# Substitutions in a minibinder against a DUF5615 domain-containing protein

The target is a DUF5615 domain-containing protein from Alphaproteobacteria.

Target sequence: MRFLADECCPKAVVDRLRADGHDVRYAAETDHRAADEDLLRVANAEDRFIVTEDFDFGDMLIRDRLPAVGAIILYLPKLDPQERAARLAVVLAEPGFDPRGALAIVESRRVRQRKLEWS

Starting binder: KRFRFEAEYDPENERIIYYAFYRDPKTGKESVVEVTINEEGIPFFKQDGPEEVLDELEEELLEWIRSLQ

Predicted starting complex, target first:
Amino acid sequence: MRFLADECCPKAVVDRLRADGHDVRYAAETDHRAADEDLLRVANAEDRFIVTEDFDFGDMLIRDRLPAVGAIILYLPKLDPQERAARLAVVLAEPGFDPRGALAIVESRRVRQRKLEWS
Amino acid sequence: KRFRFEAEYDPENERIIYYAFYRDPKTGKESVVEVTINEEGIPFFKQDGPEEVLDELEEELLEWIRSLQ
């Protein structure tokens, strides 16, 4: 898959996604201090899913109805960065998991997904 | 019981897909949540809902699955 990870996304998550063969643009490397809307615009232009730990991206997609390829929010506050990376890798490998056009929230005990509606 | 359950086998992915039907109190319409459970026991909810609905759904689903055995 193709991803854009925001500045708040742990490097360990980005490293694992890349090790598993995903194409990741990491904002901490290329988009220093970019506004969230600018990151979303870049992600859409490059056909990338957003990966973040910031629920403000969720608000942009649900409340403000800004278009997105799809988004994954990691909400794993009790796991260290390596454990968060491993959990996301398991979720992405699950048959039938497809966050395209959706907001997926990865929690410690479940994964939940909401279809995005814009325009 | 708040939920009615159905199950179908997905031969392509070799897994069971559970469907949970409930009446949405805001609209009065029947809603459906699709649930799969991975090998680690983690449920994946495809049609999201409020946290308390998903908690109650999971509890009743596990009881329903147990009752089939």
């Amino acid at each position: 898959m193709r991803f854009l990870a925001d500045e708040c996304c742990p490097k360990a998550v980005v490293d694992r996604l890349r090790a598993d063969g995903h194409d990741v643009r990491y904002a901490a490397e290329t988009d220093h201090r970019a506004a969230d809307e600018d990151l979303l615009r870049v992600a859409n232009a490059e056909d990338r899913f957003i990966v973040t730990e910031d629920f403000d991206f969720g608000d942009m997609l649900i409340r403000d109805r800004l278009p997105a390829v799809g988004a994954i929010i990691l909400y794993l506050p009790k796991l260290d960065p390596q454990e968060r990376a491993a959990r996301l890798a398991v979720v992405l490998a699950e048959p039938g998991f497809d966050p395209r056009g959706a907001l997926a929230i990865v929690e410690s005990r479940r994964v939940r997904q909401r279809k995005l509606e814009w325009s | 019981k708040r939920f009615r359950f159905e199950a179908e086998y997905d031969p392509e992915n070799e897994r069971i897909i559970y469907y949970a039907f409930y009446r949405d109190p805001k609209t009065g319409k029947e809603s459906v949540v699709e649930v799969t459970i991975n090998e680690e026991g983690i449920p994946f909810f495809k049609q999201d809902g409020p946290e308390e609905v998903l908690d109650e759904l999971e509890e009743e689903l596990l009881e329903w699955i147990r009752s089939l055995q």

All structures and binding outcomes described here are computational predictions, and none has been measured experimentally.

## I42W/P43L/L54I

In the binder's fourth strand, Ile42 and Pro43 rest against target Arg110, and Pro43 makes a backbone hydrogen bond to target Val111. Binder Leu54, in the helix, touches target Arg112. With all three replaced, the modelled interaction gets stronger, and this mutant becomes the parent, the design on which further substitutions are made.

Trp42 covers target Arg87, Val90, Val91 and Arg109, Leu43 adds a backbone bond to Arg109, and Ile54 stays against Arg112. Binder Glu58 gains a salt bridge to target Arg110, while binder Phe44 loses contact with Val91. The larger ring and the backbone NH that proline lacks could both contribute.

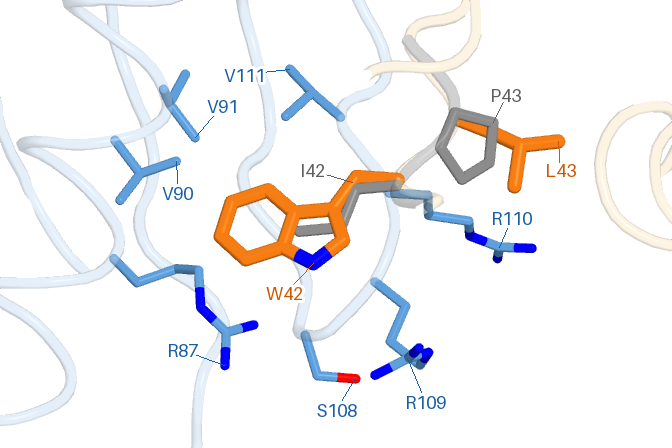
I42W and P43L near target Arg87, Val90, Val91 and Ser108 to Val111, with old side chains gray, new ones orange and target residues blue. Here and below, any dashes link polar atoms that lie close in one sampled model; the text goes by what most predictions agree on, which may be fewer bonds.

## E51T/D55S/E58F

Binder Glu51, in a loop, forms a salt bridge with target Arg112, while the helix residues Asp55 and Glu58 pair with target Arg110. The mutant is predicted to bind much more weakly, so the parent stands. It cannot be placed reliably on the target, plausibly because the arginines lose these acidic partners all at once.

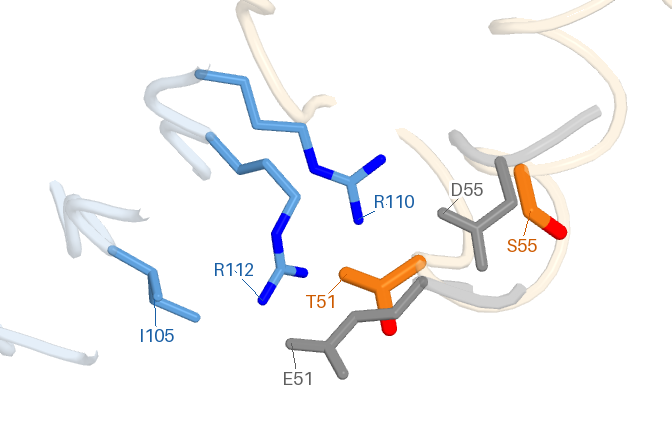
E51T and D55S, laid onto the parent's pose, with target Ile105, Arg110 and Arg112.

## R15V/E40F/E58D

Arg15, in the binder's second strand, pairs with target Glu94 and hydrogen-bonds to the Pro95 backbone. Binder loop residue Glu40 grazes target Arg109, and binder Glu58 pairs with Arg110. These substitutions are expected to hurt badly and are dropped. The binding mode becomes uncertain. Valine cannot reproduce the arginine's polar bonds, and aspartate has less reach than glutamate, but their effects cannot be separated.

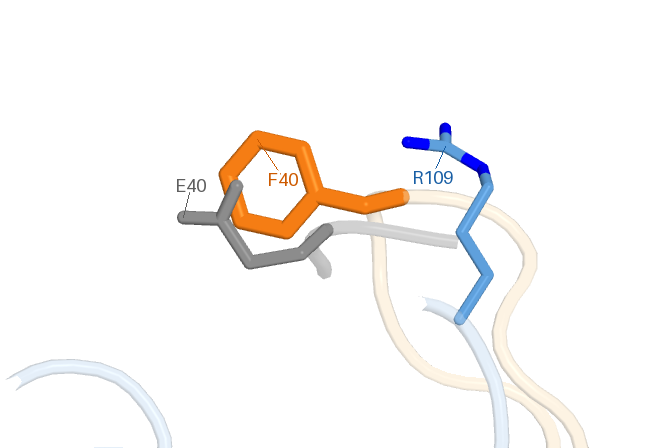
E40F, laid onto the parent's pose, beside target Arg109.

## N13F

Asn13, in a binder loop, only brushes target Pro95 and Gly96. Phenylalanine here is predicted to be helpful, and the mutant becomes the parent. Phe13 lies against both residues, probably because a proline ring and an exposed glycine backbone suit a flat aromatic face. The gain comes despite binder Glu51 now sitting near the like-charged target Glu107.

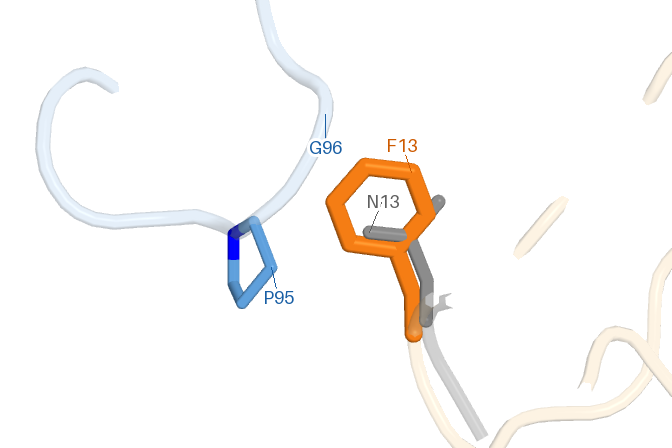
N13F beside target Pro95 and Gly96.

## E40L/Q47E/E52D

Among these binder loop residues, Gln47 shares a backbone hydrogen bond with target Gln113, whereas Glu40 and Glu52 have no lasting target contact. The mutant is predicted to bind more tightly and takes over as parent.

Leu40 lightly touches target Val90, Glu47 keeps the backbone bond, and Asp52 remains free. Binder Glu51 loses its salt bridge to target Arg112. These contacts do not readily explain the gain.

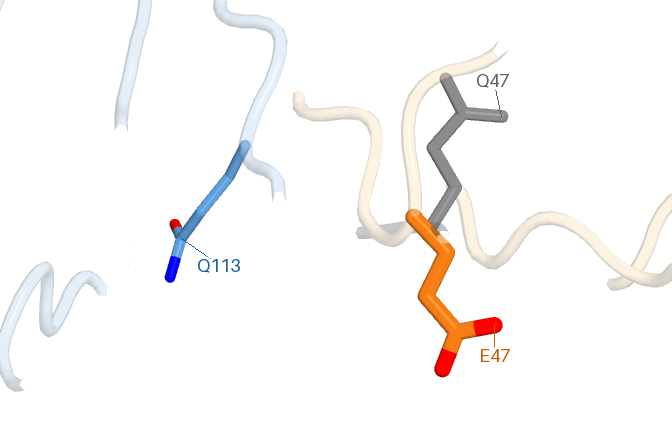
Q47E beside target Gln113.

## F21Y/P25K/V53I

Binder Phe21 lies in the second strand, and Pro25 and Val53 lie in loops. None is in steady contact with the target. On replacing them, the modelled interaction gets much stronger, and all three substitutions are carried forward.

The new side chains also stay clear of the target. However, binder Glu47 now forms salt bridges with target Arg112 and Arg114, while binder Asp48 gives up its contacts with Arg112 and its backbone bond to Gln113. The benefit may be indirect, arising from a shift in this acidic loop.

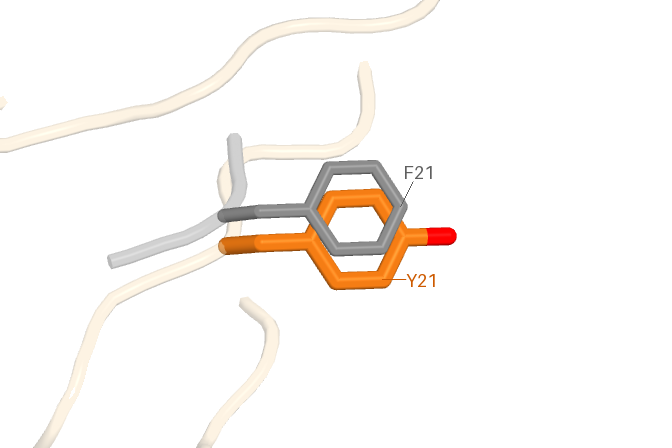
F21Y, with no target residue near enough to be drawn.

## L43V/F45L/K46E

All three sites lie in the binder's fourth strand. Leu43 makes backbone bonds to target Arg109 and Val111, and Phe45 to Val111 and Gln113. The Phe45 ring also lies against target Arg110 and Arg112, and binder Lys46 grazes Gln113. The combination is predicted to be very harmful and is discarded. No dependable complex emerges, perhaps because smaller side chains at 43 and 45 give the paired strands less support.

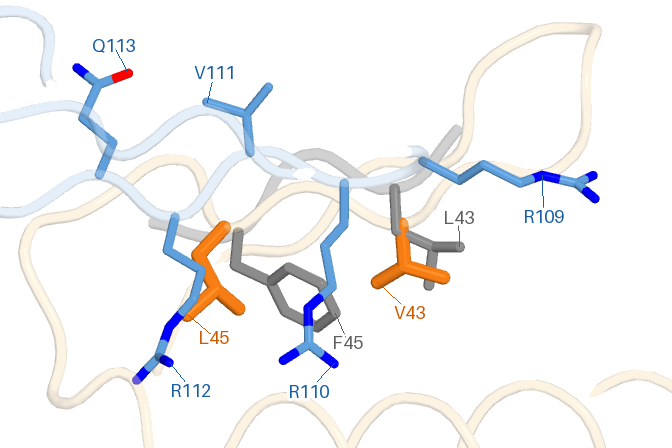
L43V and F45L, laid onto the parent's pose, with target Arg109 to Gln113.

## L43Y

Binder Leu43, whose backbone pairs with target Arg109 and Val111, is changed alone. Tyrosine is expected to weaken binding greatly, and the parent is retained. The models settle on no clear arrangement. Since tyrosine can make the same backbone bonds, the likely difficulty is accommodating its bulky, rigid side chain.

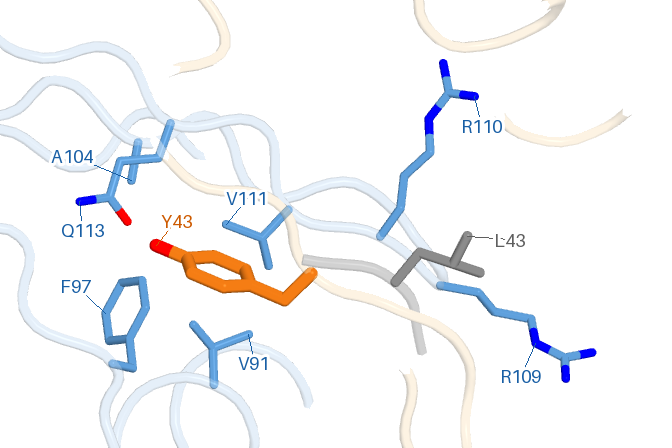
L43Y, laid onto the parent's pose, among target Val91, Phe97, Ala104, Arg109 to Val111 and Gln113.

## N38S/K46S/E47S

Asn38, in the binder's third strand, touches target Glu94. Binder Lys46 skims target Gln113, and binder Glu47 bonds to the Gln113 backbone while bridging Arg112 and Arg114. With serine at each site, predicted binding is far weaker, and the parent stays. The docking becomes unreliable. Serine has neither the charge nor the length to replace Glu47, although the other substitutions may matter too.

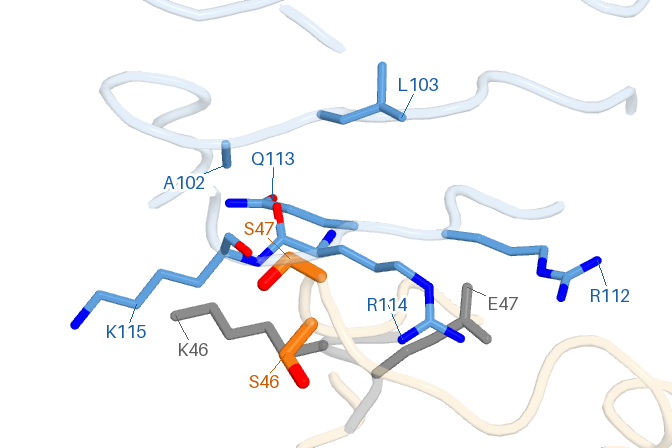
E47S and K46S, laid onto the parent's pose, with target Ala102, Leu103 and Arg112 to Lys115.

## F13L/L40V/F45V

In the parent, Phe13 covers target Pro95 and Gly96, Leu40 brushes target Val90, and Phe45 rests on target Arg110 and Arg112. The modelled interaction gets much weaker, so the mutant is set aside.

Leu13 reaches only Pro95, Val40 has no stable contact, and Val45 keeps its backbone bonds but leaves the arginines. Binder Arg15, Trp42 and Asp48 also lose contacts with target Pro95, Val91 and Arg114, respectively. Smaller side chains seem to loosen the whole interface.

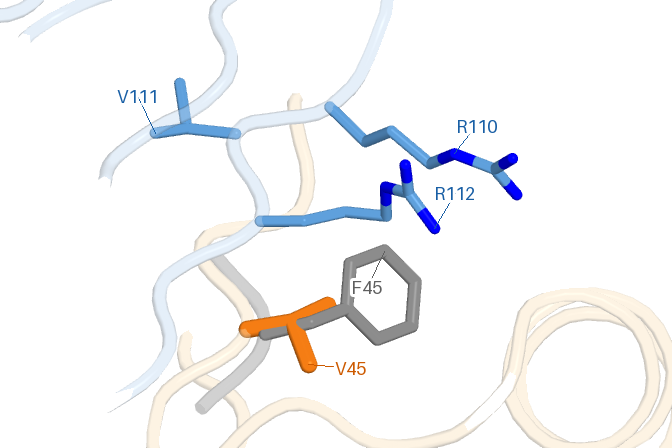
F45V beside target Arg110, Val111 and Arg112.

## F13Q/F44Y/E58Y

Binder Phe44, in the fourth strand, nestles against target Glu94, Phe97 and Val111. Binder Phe13 lies on target Pro95 and Gly96, and binder Glu58 pairs with Arg110. This set is expected to hurt severely and is not kept. Its position on the target is unresolved. Possible causes are the lost ring at 13, the lost charge at 58 and a hydroxyl introduced into largely nonpolar surroundings at 44.

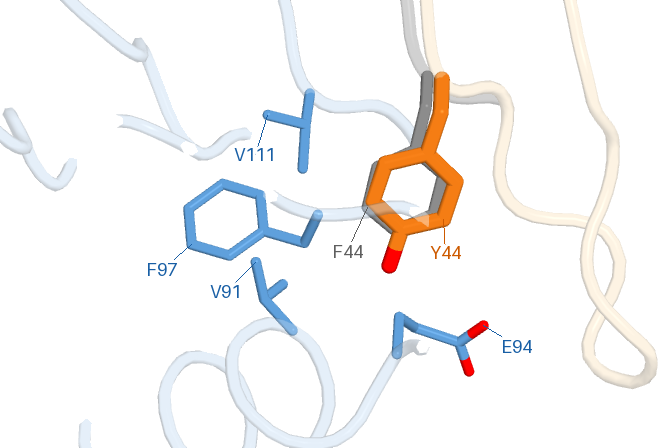
F44Y among target Val91, Glu94, Phe97 and Val111.

## R15D/P50Q/E58D

The parent's Arg15 engages target Glu94 and Pro95, its loop residue Pro50 grazes target Arg114, and its Glu58 pairs with target Arg110. The mutant is predicted to bind far more weakly and is rejected.

It docks differently, with Asp15 pairing with target Arg110 and Arg112, and neither Gln50 nor Asp58 holding a contact. Charge reversal at 15 may disfavor the original site beside Glu94. New salt bridges need not signal a better design.

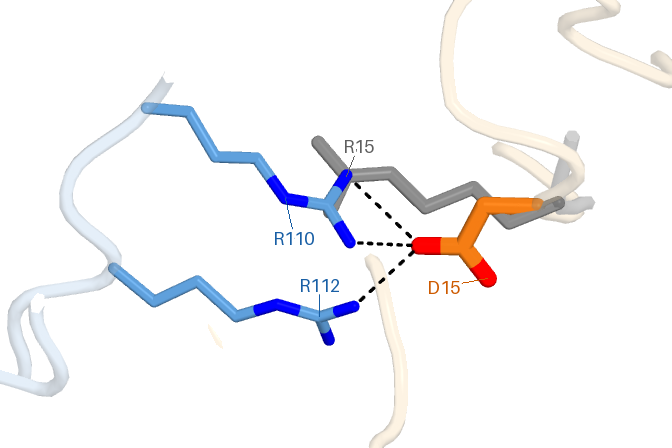
R15D with target Arg110 and Arg112, the parent binder laid onto the new pose.

## L43R/F45R/E58S

Binder Leu43 and Phe45 pair with the target strand from Arg109 to Gln113, and binder Glu58 offsets the charge of target Arg110. Predicted affinity falls steeply, leaving the parent in place. No convincing complex is modelled. Adding arginines and removing an acid probably creates repulsion from this positively charged strand, besides sacrificing nonpolar packing.

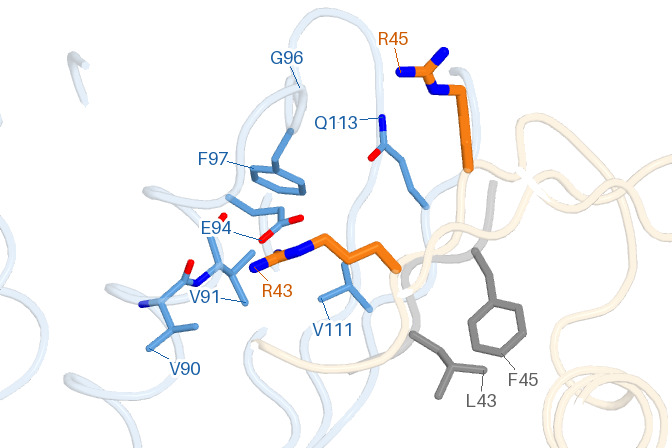
F45R and L43R, laid onto the parent's pose, with target Val90, Val91, Glu94, Gly96, Phe97, Val111 and Gln113.

## D48V

Asp48, in the binder's acidic loop, has a backbone-mediated hydrogen bond with target Arg114. Valine is predicted to be harmful, and aspartate is kept. Val48 touches target Gln113 and bonds to its backbone, and binder Ile54 gains contact with target Arg110. However, binder Glu47 loses its salt bridges to Arg112 and Arg114, suggesting that residue 48 helps to position its neighbor.

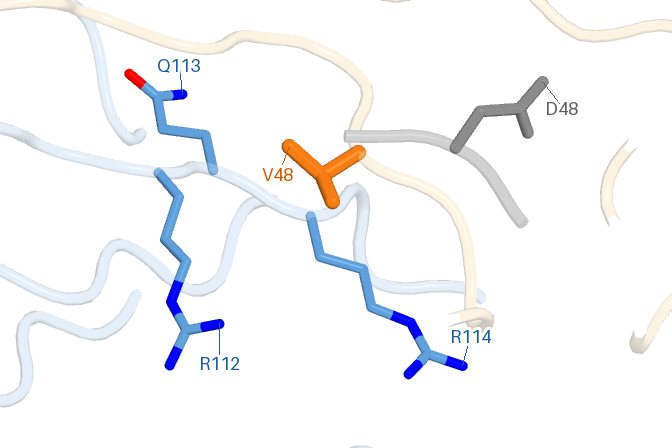
D48V beside target Arg112, Gln113 and Arg114.

## E47D/D48P/I54L

Binder Glu47 bridges target Arg112 and Arg114, binder Asp48 bonds to Arg114, and binder Ile54 leans on Arg112. Here the modelled interaction weakens sharply, and the parent is unchanged.

Asp47 bonds to the backbone of target Gln113 and Lys115 but pairs with neither arginine. Pro48 skims Arg112 and Gln113, while Leu54 still touches Arg112. Binder Glu51 replaces Asp52 as the partner of Arg112 but nears target Glu107. Binder Gly49 loses its bond to target Arg114, and binder Arg15 its bridge to Glu94. A shorter acid beside a rigid proline probably distorts the loop.

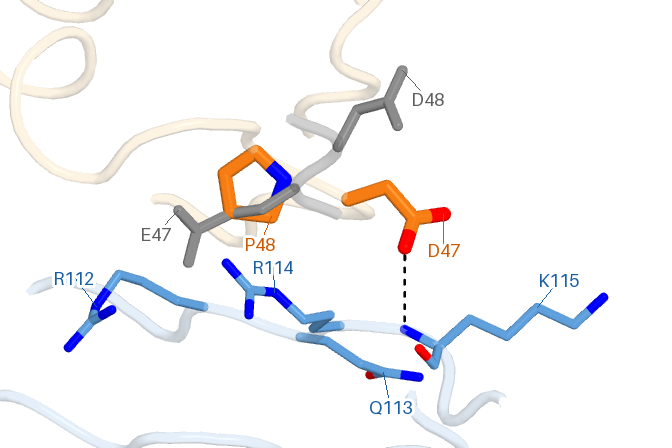
E47D and D48P with target Arg112 to Lys115.

## L43V

Valine is now tested alone at binder Leu43, the backbone partner of target Arg109 and Val111. The mutant is predicted to bind much more weakly and is not adopted. Those backbone bonds survive, yet binder Glu47 loses its hold on target Arg112 and Gln113. Given the tyrosine result, leucine's particular size and shape may seat the strand, though the contacts do not show how.

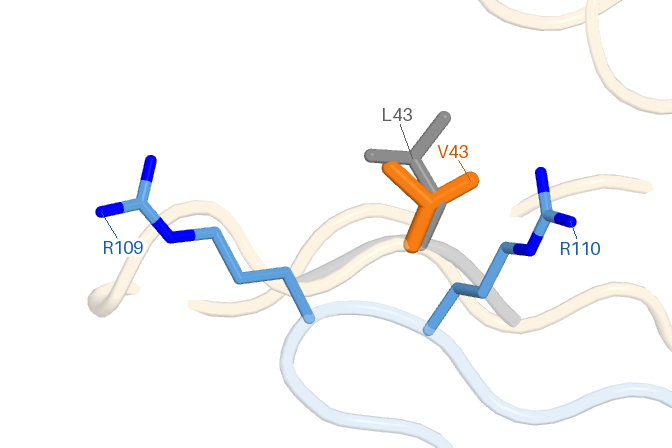
L43V beside target Arg109 and Arg110.

## W42F/F45L/E47S

The parent's Trp42 spans target Arg87, Val90, Val91 and Arg109, its Phe45 lies on target Arg110 and Arg112, and its Glu47 pairs with Arg112 and Arg114. Together the substitutions are expected to do considerable harm, and they are dropped.

Phe42 misses the valines, Leu45 misses Arg112, and Ser47 keeps only its backbone bond. Binder Asp48 and Asp52 also lose their arginine partners. New contacts from binder Lys46, Glu51 and Ile54 to target Gln113, Arg112 and Arg110, respectively, apparently cannot make up for the lost surface and charge.

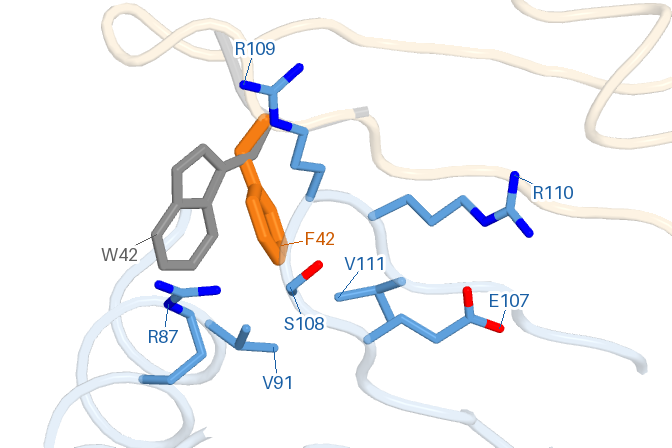
W42F among target Arg87, Val91 and Glu107 to Val111.

## R15Y/L43Q/I54L

Binder Arg15 holds target Glu94 and Pro95, binder Leu43 pairs with the target strand, and binder Ile54 contacts target Arg112. A large loss of affinity is predicted, so the parent remains. The mutant finds no well-defined placement. Tyrosine cannot form the salt bridge, and glutamine puts a polar group at the sensitive position 43; either could be responsible.

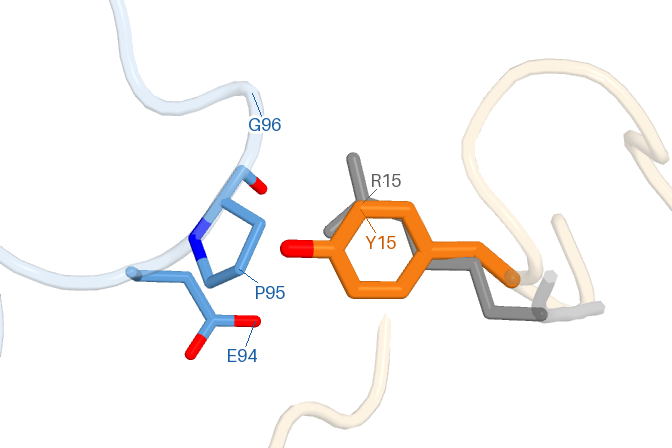
R15Y, laid onto the parent's pose, with target Glu94, Pro95 and Gly96.

## L40I/L43A/D48K

In the parent, Leu40 just reaches target Val90, Leu43 bonds to target Arg109 and Val111, and Asp48 bonds to target Arg114. The modelled interaction gets far weaker, and the mutant is discarded. Where it would sit is unclear. Alanine removes most of the side chain at 43, and lysine brings positive charge toward the target's arginines, both plausible liabilities.

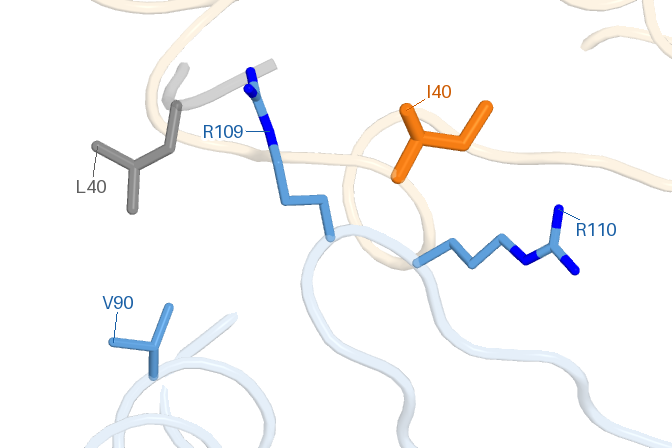
L40I, laid onto the parent's pose, with target Val90, Arg109 and Arg110.

## The resulting design and the target's preferences

The best design carries N13F/F21Y/P25K/E40L/I42W/P43L/Q47E/E52D/V53I/L54I. It has a confidently modelled interface and is predicted to bind much more tightly than the starting binder.

Final binder: KRFRFEAEYDPEFERIIYYAYYRDKKTGKESVVEVTINELGWLFFKEDGPEDIIDELEEELLEWIRSLQ

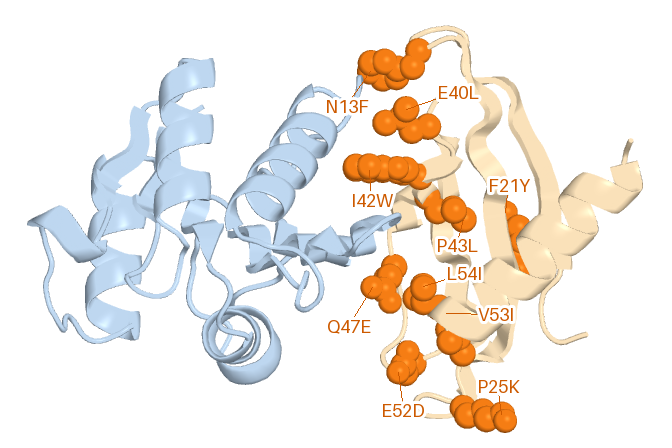
The whole final complex, with the target pale blue, the binder pale orange and side chains that differ from the start as orange spheres.

The predictions favor a binder strand that pairs with the target backbone at Arg109, Val111 and Gln113 and carries large nonpolar side chains. Binder Trp42 covers target Val90 and Val91, Phe44 meets target Phe97 and Val111, and Phe45 lies on target Arg110 and Arg112. Leucine is preferred at binder position 43, where valine and tyrosine are each very harmful in the models.

Around that strand, the predictions favor complementary charge: binder Glu47 for target Arg112 and Arg114, supported by Asp48; Asp52 for Arg112; and Asp55 and Glu58 for Arg110. At the target loop from Glu94 to Gly96, they favor an aromatic ring at binder position 13 and arginine at 15.

They argue against shrinking the aromatic residues, shortening or neutralizing the acids at 47 and 58, and adding positive charge opposite the arginine-rich strand. Positions 13, 43 and 48 are tested singly, whereas the other preferences are inferred from combined substitutions. These include Tyr21, Lys25 and Ile53, which together give a large predicted gain without touching the target.